Reshaping a nanobody against dihydroneopterin aldolase

The target is dihydroneopterin aldolase from a Verrucomicrobiota bacterium: MSELENDLIEIKGLGVASRMGVPDDERAVAQRLELDVWMWPERGFLGLGDELGGTVDYGAVAERCREVAGERERRLIETLAEEVAEVLLAGWRLRAVRVTVRKFILADCGSVAVTVERGAGSRESR

The starting nanobody, numbered sequentially along its chain, is: QVQLQESGGGLVQAGGSLRLSCAASGSTISNNFFGWYRQAPGKQREFVAISEGPTNQYAGSVKGRFTISRDNAKNTVYLQMNSLEPEDTAVYYCNVIDDHGNYWGQGTQVTVSA

The predicted pose of the binder on its target:
């Protein structure tokens, strides 16, 4: 059971447009961020019968991520990562999700990134 | 090198409509993010709309009145502006975001008279 339920769907390098940053002038104009998304579906891939209905539509996930990133201003990439994780857990049947948000602000490095990992039960248990 | 040319601005009475166009050259628009921004005299440049492929986002002040769209075959982005108000008066700028940076057009003046 657990080994088959560790099947993973991965979206890497998803470009999104986001009005993001603590400084007002940085946040005023959208910038390109990148998301990585790992999804552990409640149901593994065995027994899908080559049908979309039993699995996660990763095209729809990508579209939803872009919508979340662009729908409002945010100061912190941590906030975007948390909200994407929350939205994905609410919108699809997932046991867990991991979301990385990459920002390309520092001249002397490739990126600054934050990563959150959330499970469906952790959101509801306190 | 990406170049952007806005057109369609002008003078219109309150309640009227305009359609702005932004023709792109030097790159295709199909895989990029496109946006419209505006700047009134003495104010900061303000977000108006952005196209994210199948979804679009709008500033609250223009939602329901403005529509961004794109025509990939013509490599052109549009902003349909309906129910214009005097507060919409500004220079409107087209923006493209790709892997390499942000690109801006020269701007087109929109003036809405009472």

All structures and outcomes here come from computational prediction, and none has been measured in a laboratory.

The first round swaps the binder's phenylalanine 33 to proline and isoleucine 50 to methionine. Phe33, in CDR1, lies across the target strand at Gly15, Val16 and Ala17, while Ile50, in CDR2, only grazes target Ala17 and Ala30. With the starting design as the baseline, the pair sharply lowers predicted affinity. Pro33 reaches only Ala17, Met50 remains peripheral, and the binder shifts. Losing the broad aromatic ring is a plausible cause, though the swaps are not separated. The starting design remains the template, the best design so far and the one on which each round builds.

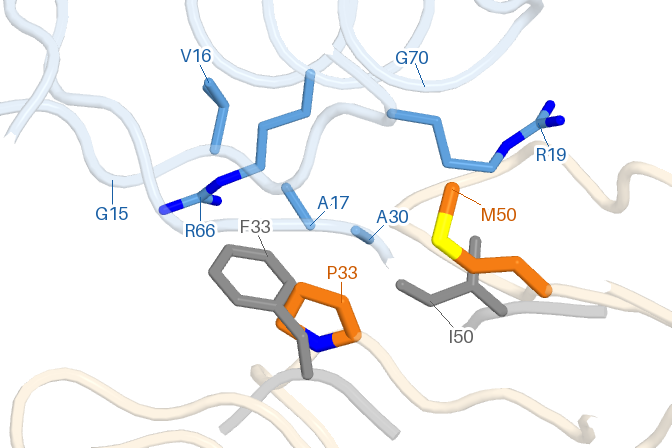
Phenylalanine 33 to proline and isoleucine 50 to methionine near target Gly15, Val16, Ala17 and Ala30, with old side chains gray, new ones orange and target residues blue. Each close-up shows one of several predicted models, with close polar atoms joined by dashes; the text goes by what most predictions agree on, which may be fewer bonds.

Round two changes asparagine 102 to histidine in CDR3, where the asparagine brushes target Val29 and Ala30. Binding is examined for this variant, and the predicted result is a loss relative to the template. His102 hydrogen bonds to the backbone of Ala30, but binder Thr55 loses its contact with target Glu63. The new bond may come at the expense of fit elsewhere.

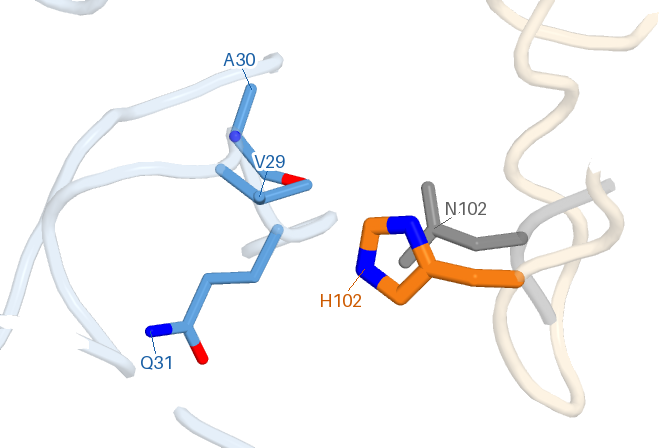
Asparagine 102 to histidine beside target Val29, Ala30 and Gln31.

Round three combines phenylalanine 33 to valine with asparagine 102 to valine, replacing the ring over target Gly15 to Ala17 and the amide near the Val29 loop. With these swaps, modelled affinity falls steeply. Val33 keeps only Ala17, and Val102 finds no lasting partner. Valine is hydrophobic but probably too short to cover the strand, although either swap could contribute.

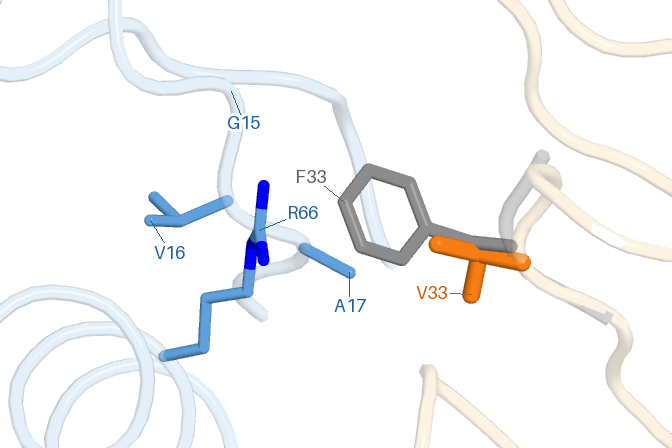
Phenylalanine 33 to valine near target Gly15, Val16, Ala17 and Arg66.

Round four makes two CDR3 swaps, isoleucine 97 to alanine and aspartate 99 to threonine. Ile97 rests against target Ala30 and Arg32, and Asp99 forms a salt bridge with that arginine. The predicted interaction suffers badly. Ala97 hardly reaches Ala30, Thr99 meets target Phe104 instead of Arg32, and CDR2 loses contacts with target Glu63 and Glu71. Nonpolar bulk and a charge pair disappear together, so this round cannot say which matters more.

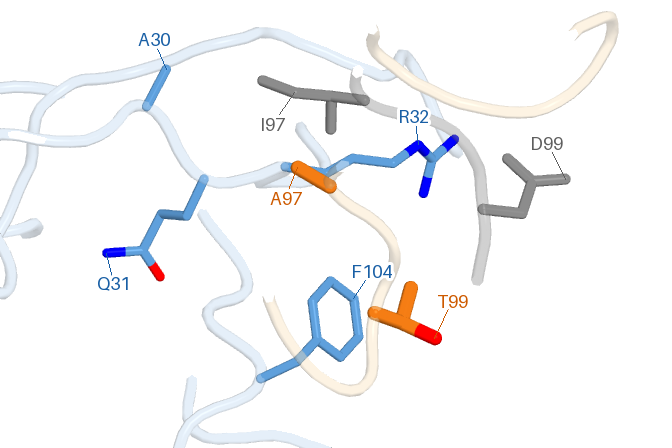
Isoleucine 97 to alanine and aspartate 99 to threonine with target Ala30, Gln31, Arg32 and Phe104.

Round five swaps histidine 100 to arginine, at a CDR3 position with no persistent target contact. Against the template, this keeps predicted affinity at about baseline. Arg100 also stays clear of the target. The neighboring salt bridge from binder Asp99 to target Arg32 disappears, which suggests that it contributes little.

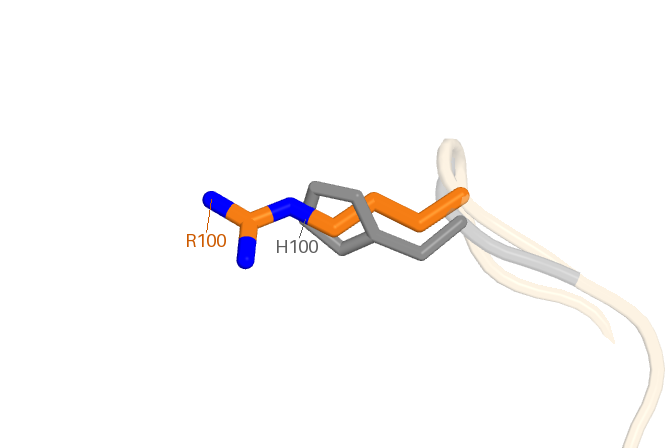
Histidine 100 to arginine, with no target residue close enough to draw.

Round six changes aspartate 99 to arginine, reversing the charge of the residue paired with target Arg32. When binding is computed for this variant, the result is near parity with the template. Arg99 sits close to the like charge of Arg32, but forms a salt bridge with target Glu34 and touches target Phe104, possibly offsetting the repulsion. Since the aspartate is dispensable here, suspicion for round four leans toward the loss of Ile97. The template keeps Asp99.

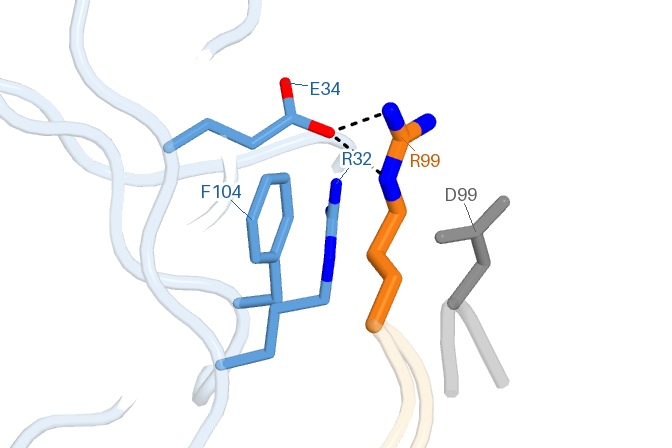
Aspartate 99 to arginine with target Arg32, Glu34 and Phe104, the old binder laid onto the new pose.

Round seven pairs phenylalanine 33 to tyrosine with isoleucine 50 to leucine. The first residue covers target Gly15 to Ala17, and the second lies just within reach of Ala17 and Ala30. With this pair, predicted affinity falls. Tyr33 preserves the ring's contacts and adds hydrogen bonds to the Gly15 backbone and target Arg66, while Leu50 settles against Ala17. These contacts do not explain the loss. Burying a hydroxyl can cost more than its bonds repay, but the leucine could equally be responsible.

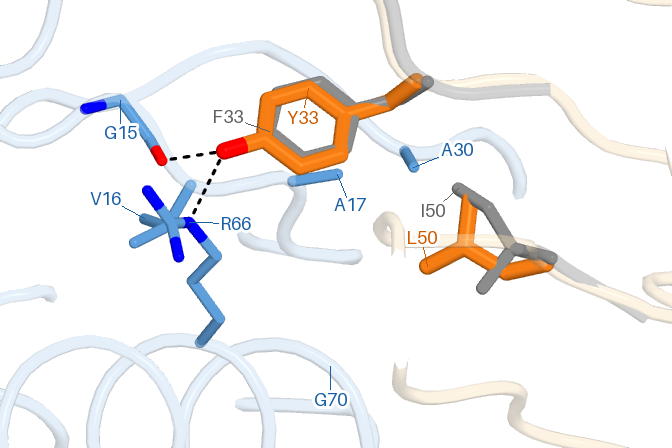
Phenylalanine 33 to tyrosine and isoleucine 50 to leucine near target Gly15, Val16, Ala17 and Arg66.

Round eight swaps threonine 55 to arginine in CDR2, where the threonine leans on Glu63 of a target helix. The modelled interaction suffers. Arg55 forms salt bridges with target Glu63 and Glu67, but binder Pro54 loses its hold on Glu63. Exposed salt bridges compete with water and restrain a flexible side chain, so they may return too little to cover that disturbance.

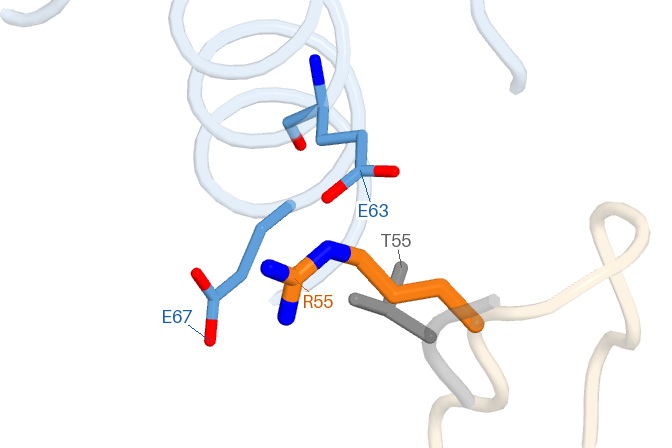
Threonine 55 to arginine beside target Glu63 and Glu67.

Round nine introduces isoleucine 50 to phenylalanine and asparagine 102 to tryptophan. Both original residues skim target Ala30, with Ile50 also near Ala17 and Asn102 near Val29. Relative to the template, the swaps greatly lower predicted affinity. The variant cannot be placed reliably on the target, so its contacts are unknown. One or both rings may be too large for the available space.

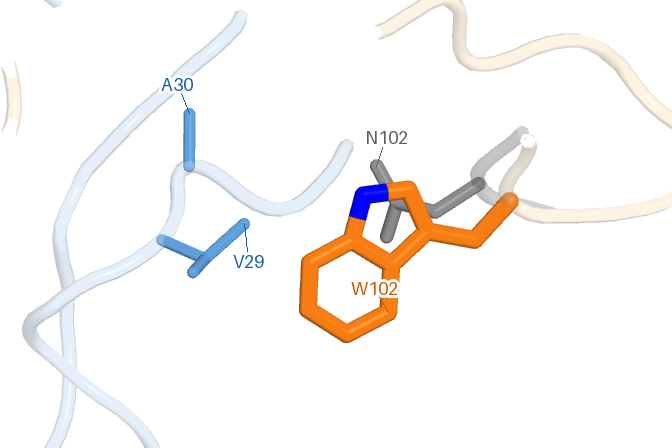
Asparagine 102 to tryptophan near target Val29 and Ala30, the variant laid onto the earlier design's pose.

Round ten makes phenylalanine 33 to leucine and isoleucine 97 to valine, trimming the residues that meet target Gly15 to Ala17 and target Ala30 and Arg32, respectively. Binding is examined, and the prediction is a large loss against the template. Leu33 leaves Gly15 and Val16, touching Ala17, Ala30 and Gln31, while Val97 only grazes Ala30. Binder Glu52 gains polar contacts, but CDR2 loses target Glu63 and Glu71. Shape, as well as hydrophobicity, appears to matter at one or both positions.

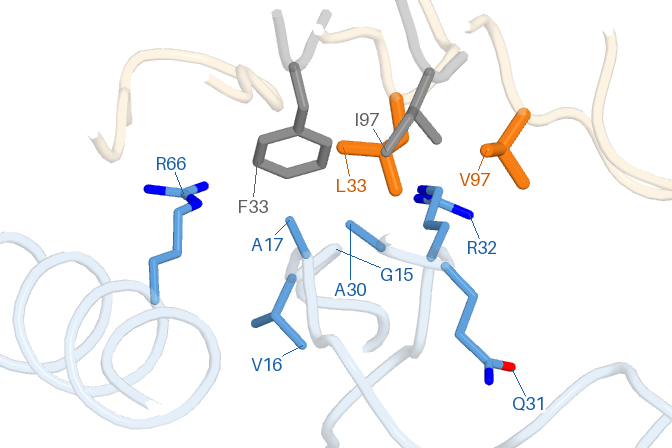
Phenylalanine 33 to leucine and isoleucine 97 to valine near target Gly15 to Ala17 and Ala30 to Arg32.

Round eleven changes glutamine 57 to histidine. This CDR2 glutamine hydrogen bonds to the backbone of target Glu67 and lies against Gly70 and Glu71. With histidine, predicted affinity stays about where it was. His57 bonds to the backbone at target Arg66 and Gly70 instead, and the binder gains contacts at Ala17 and Arg32 while losing those at Glu63. The exchange seems roughly even, and Gln57 is retained.

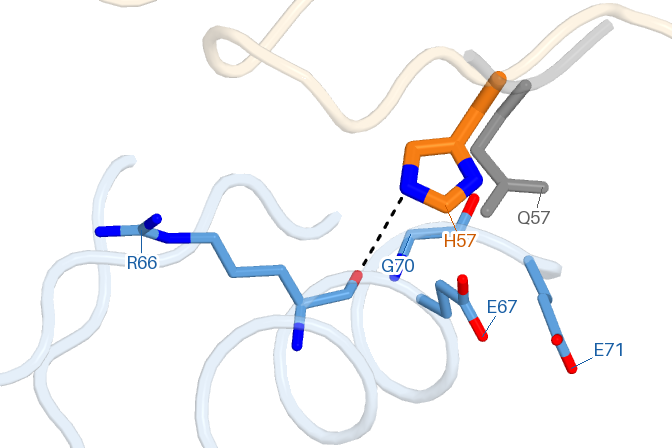
Glutamine 57 to histidine beside target Arg66, Glu67, Gly70 and Glu71.

Round twelve swaps glutamate 52 to aspartate in CDR2. The glutamate makes only glancing contact with target Ala17, Arg66, Glu67 and Gly70. The computed interaction is essentially unaffected. Asp52 rests against Arg66 without forming a salt bridge, so shortening the side chain while keeping its charge apparently changes little.

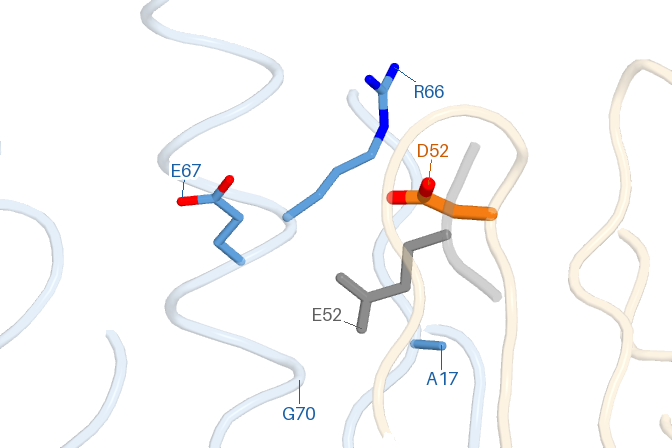
Glutamate 52 to aspartate among target Ala17, Arg66, Glu67 and Gly70.

Round thirteen tries threonine 55 to isoleucine, again at the contact with target Glu63. With the template as the baseline, the swap leaves predicted affinity about level. Ile55 touches both Glu63 and Glu67. A compact branched residue seems acceptable here, but extra nonpolar surface probably earns little against an acidic helix face. Thr55 stays.

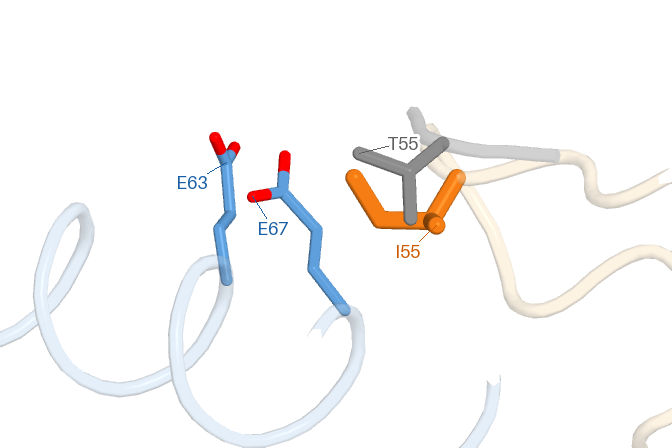
Threonine 55 to isoleucine beside target Glu63 and Glu67.

Round fourteen joins phenylalanine 33 to leucine with glutamate 52 to threonine, altering the ring on the Gly15 strand and the acid loosely placed between target Ala17 and the helix. The modelled binding of this variant shows a large loss relative to the template. No dependable arrangement of the complex emerges. The result fits the earlier losses whenever Phe33 is replaced, though the threonine may share the blame.

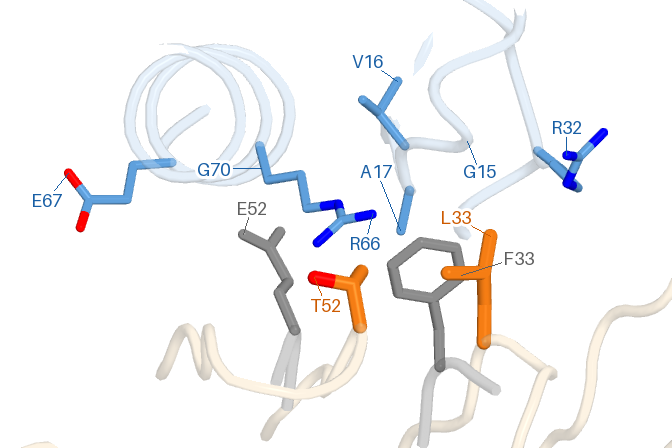
Phenylalanine 33 to leucine and glutamate 52 to threonine near target Gly15 to Ala17, Arg66 and Glu67.

Round fifteen combines glutamate 52 to glutamine with aspartate 99 to arginine. Glu52 sits lightly between target Ala17 and the helix at Arg66, and Asp99 pairs with target Arg32. With these swaps, predicted affinity rises. Gln52 nestles against Ala17 and Arg66 and hydrogen bonds to the backbone of each, linking strand and helix. Arg99 lies along Arg32 despite their like charges and forms a salt bridge with target Glu34, while binder Phe33 gains contact with Arg66.

An amide can donate hydrogen bonds to backbone carbonyls, which a charged carboxylate cannot, and it is less costly to bury. Because Arg99 alone changed little in round six, Gln52 is the likelier source of the gain, although it may depend on its partner. Both swaps enter the template.

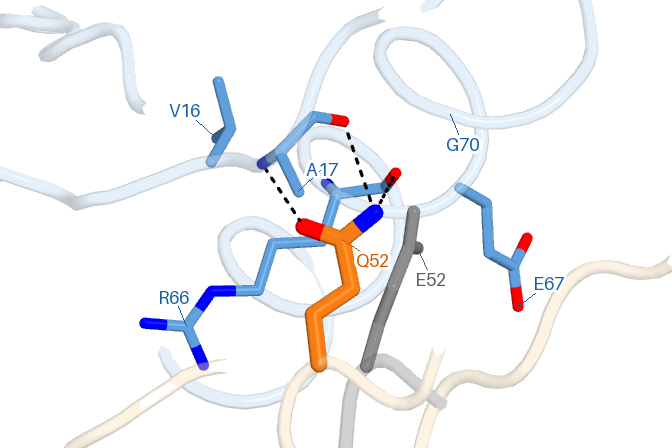
Glutamate 52 to glutamine among target Val16, Ala17, Arg66, Glu67 and Gly70.

Round sixteen makes glutamine 57 to tyrosine and asparagine 102 to valine. In the updated template, Gln57 touches target Gly70 and Asn102 hydrogen bonds to the backbone of target Ala30. The predicted interaction suffers. Tyr57 spreads over Glu67, Gly70 and Glu71 and bonds to the Glu67 backbone, but Val102 makes no stable contact and binder Gln52 loses its bond to target Arg66. The lost backbone bonds may outweigh the added surface.

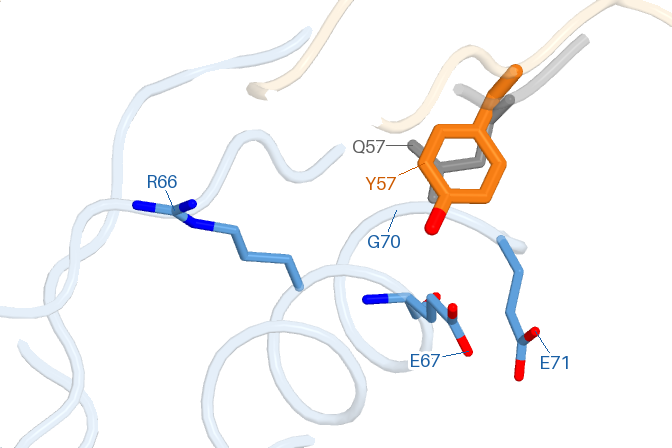
Glutamine 57 to tyrosine beside target Arg66, Glu67, Gly70 and Glu71.

Round seventeen swaps phenylalanine 33 to valine and threonine 55 to valine. Phe33 now reaches target Arg32 and Arg66 as well as Gly15 to Ala17, and Thr55 touches target Glu67. Measured against the template's prediction, the pair lowers expected affinity. Val55 meets Arg66 and Glu67, but Val33 retains only Ala17, and binder Gln52 trades its Arg66 bond for one to the Gly15 backbone. Since isoleucine was tolerated at position 55, the missing ring is the more probable cause, and it may also help position Gln52.

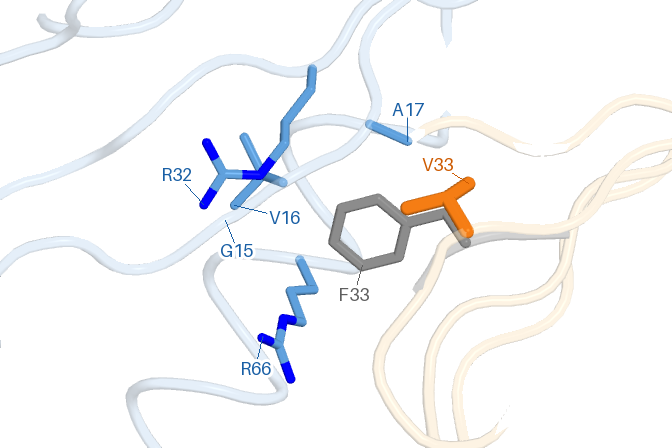
Phenylalanine 33 to valine near target Gly15, Val16, Ala17, Arg32 and Arg66.

Round eighteen changes proline 54 to arginine in CDR2, where the proline rests on target Glu63. Binding is examined for this variant, and the predicted result is a gain over the template. Arg54 keeps that contact and adds a hydrogen bond from its own backbone to Glu63. Proline has no backbone NH to donate, so replacing it plausibly makes this bond possible. The positive charge may also suit the acidic helix, though no salt bridge appears. Arg54 is carried forward.

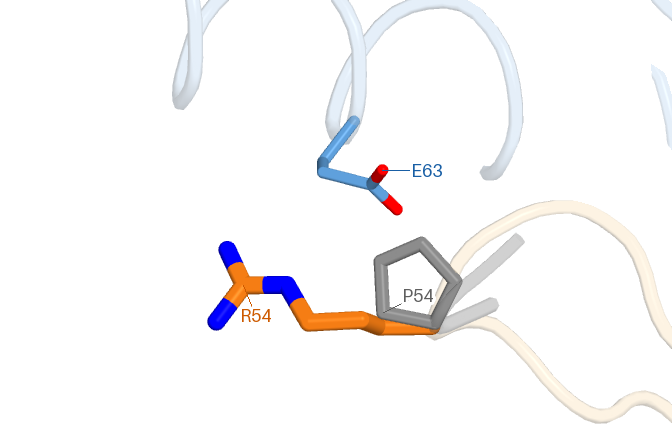
Proline 54 to arginine beside target Glu63.

Round nineteen returns to histidine 100 to arginine, with the histidine still out of steady contact with the target. With this swap, modelled affinity stays roughly where it was. The arginine again finds no partner, consistent with a position outside the interface, and the template keeps His100.

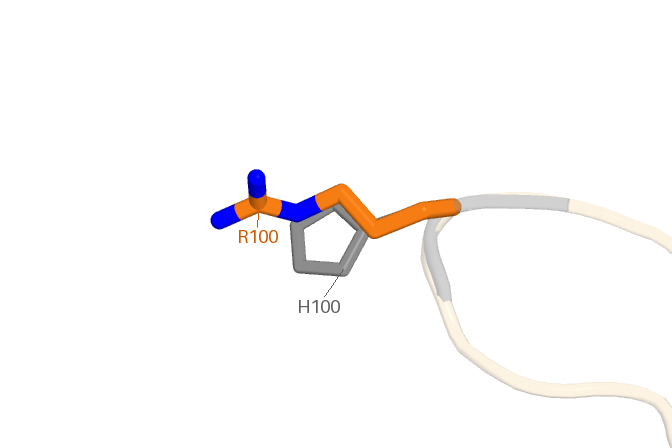
Histidine 100 to arginine, with no target residue near enough to be shown.

The best design overall carries glutamate 52 to glutamine, proline 54 to arginine and aspartate 99 to arginine. It is predicted to bind better than the starting nanobody, with a confidently modelled interface.

Its sequence is: QVQLQESGGGLVQAGGSLRLSCAASGSTISNNFFGWYRQAPGKQREFVAISQGRTNQYAGSVKGRFTISRDNAKNTVYLQMNSLEPEDTAVYYCNVIDRHGNYWGQGTQVTVSA

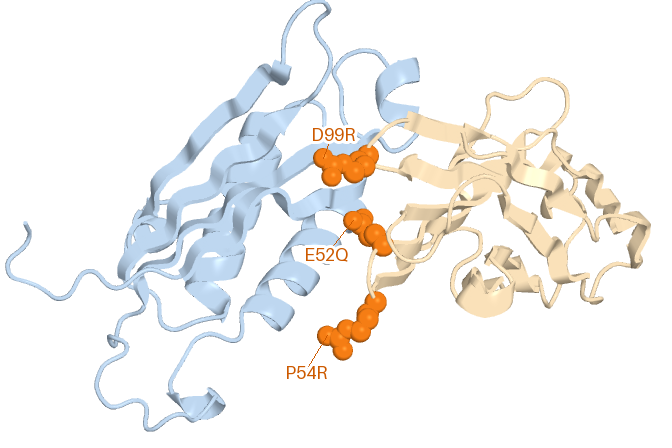
The final complex, with the target pale blue, the binder pale orange and the side chains that differ from the start as orange spheres.

The predictions favor a binder that covers the target's Gly15 to Ala17 strand with phenylalanine at position 33 and meets target Ala30 and Arg32 with isoleucine at position 97. Every variant that replaces either fares worse, although always alongside a second swap. Binder framework residues, never varied here, complete the surface: Tyr37 and Trp104 lie against target Val29, Tyr37 bonds to the Ala30 backbone, and Phe47 rests on target Arg19.

Around this core, the predictions favor well-placed hydrogen bonds involving backbone atoms. Binder Gln52 links target Ala17 and Arg66, Gln57 bonds to target Glu67, and Asn102 bonds to target Ala30, while Arg54 offers its own backbone to target Glu63. Position 55 accepts threonine or isoleucine, position 57 also accepts histidine, position 99 tolerates either charge, and position 100 makes little difference.

The predictions discourage shrinking the side chains at binder positions 33 and 97, placing large rings at 50 and 102 together, replacing Asn102 with histidine, and putting arginine at 55. On this target an added salt bridge or hydrogen bond does not by itself signal a predicted gain, and each swap must be judged by the fit of the whole interface.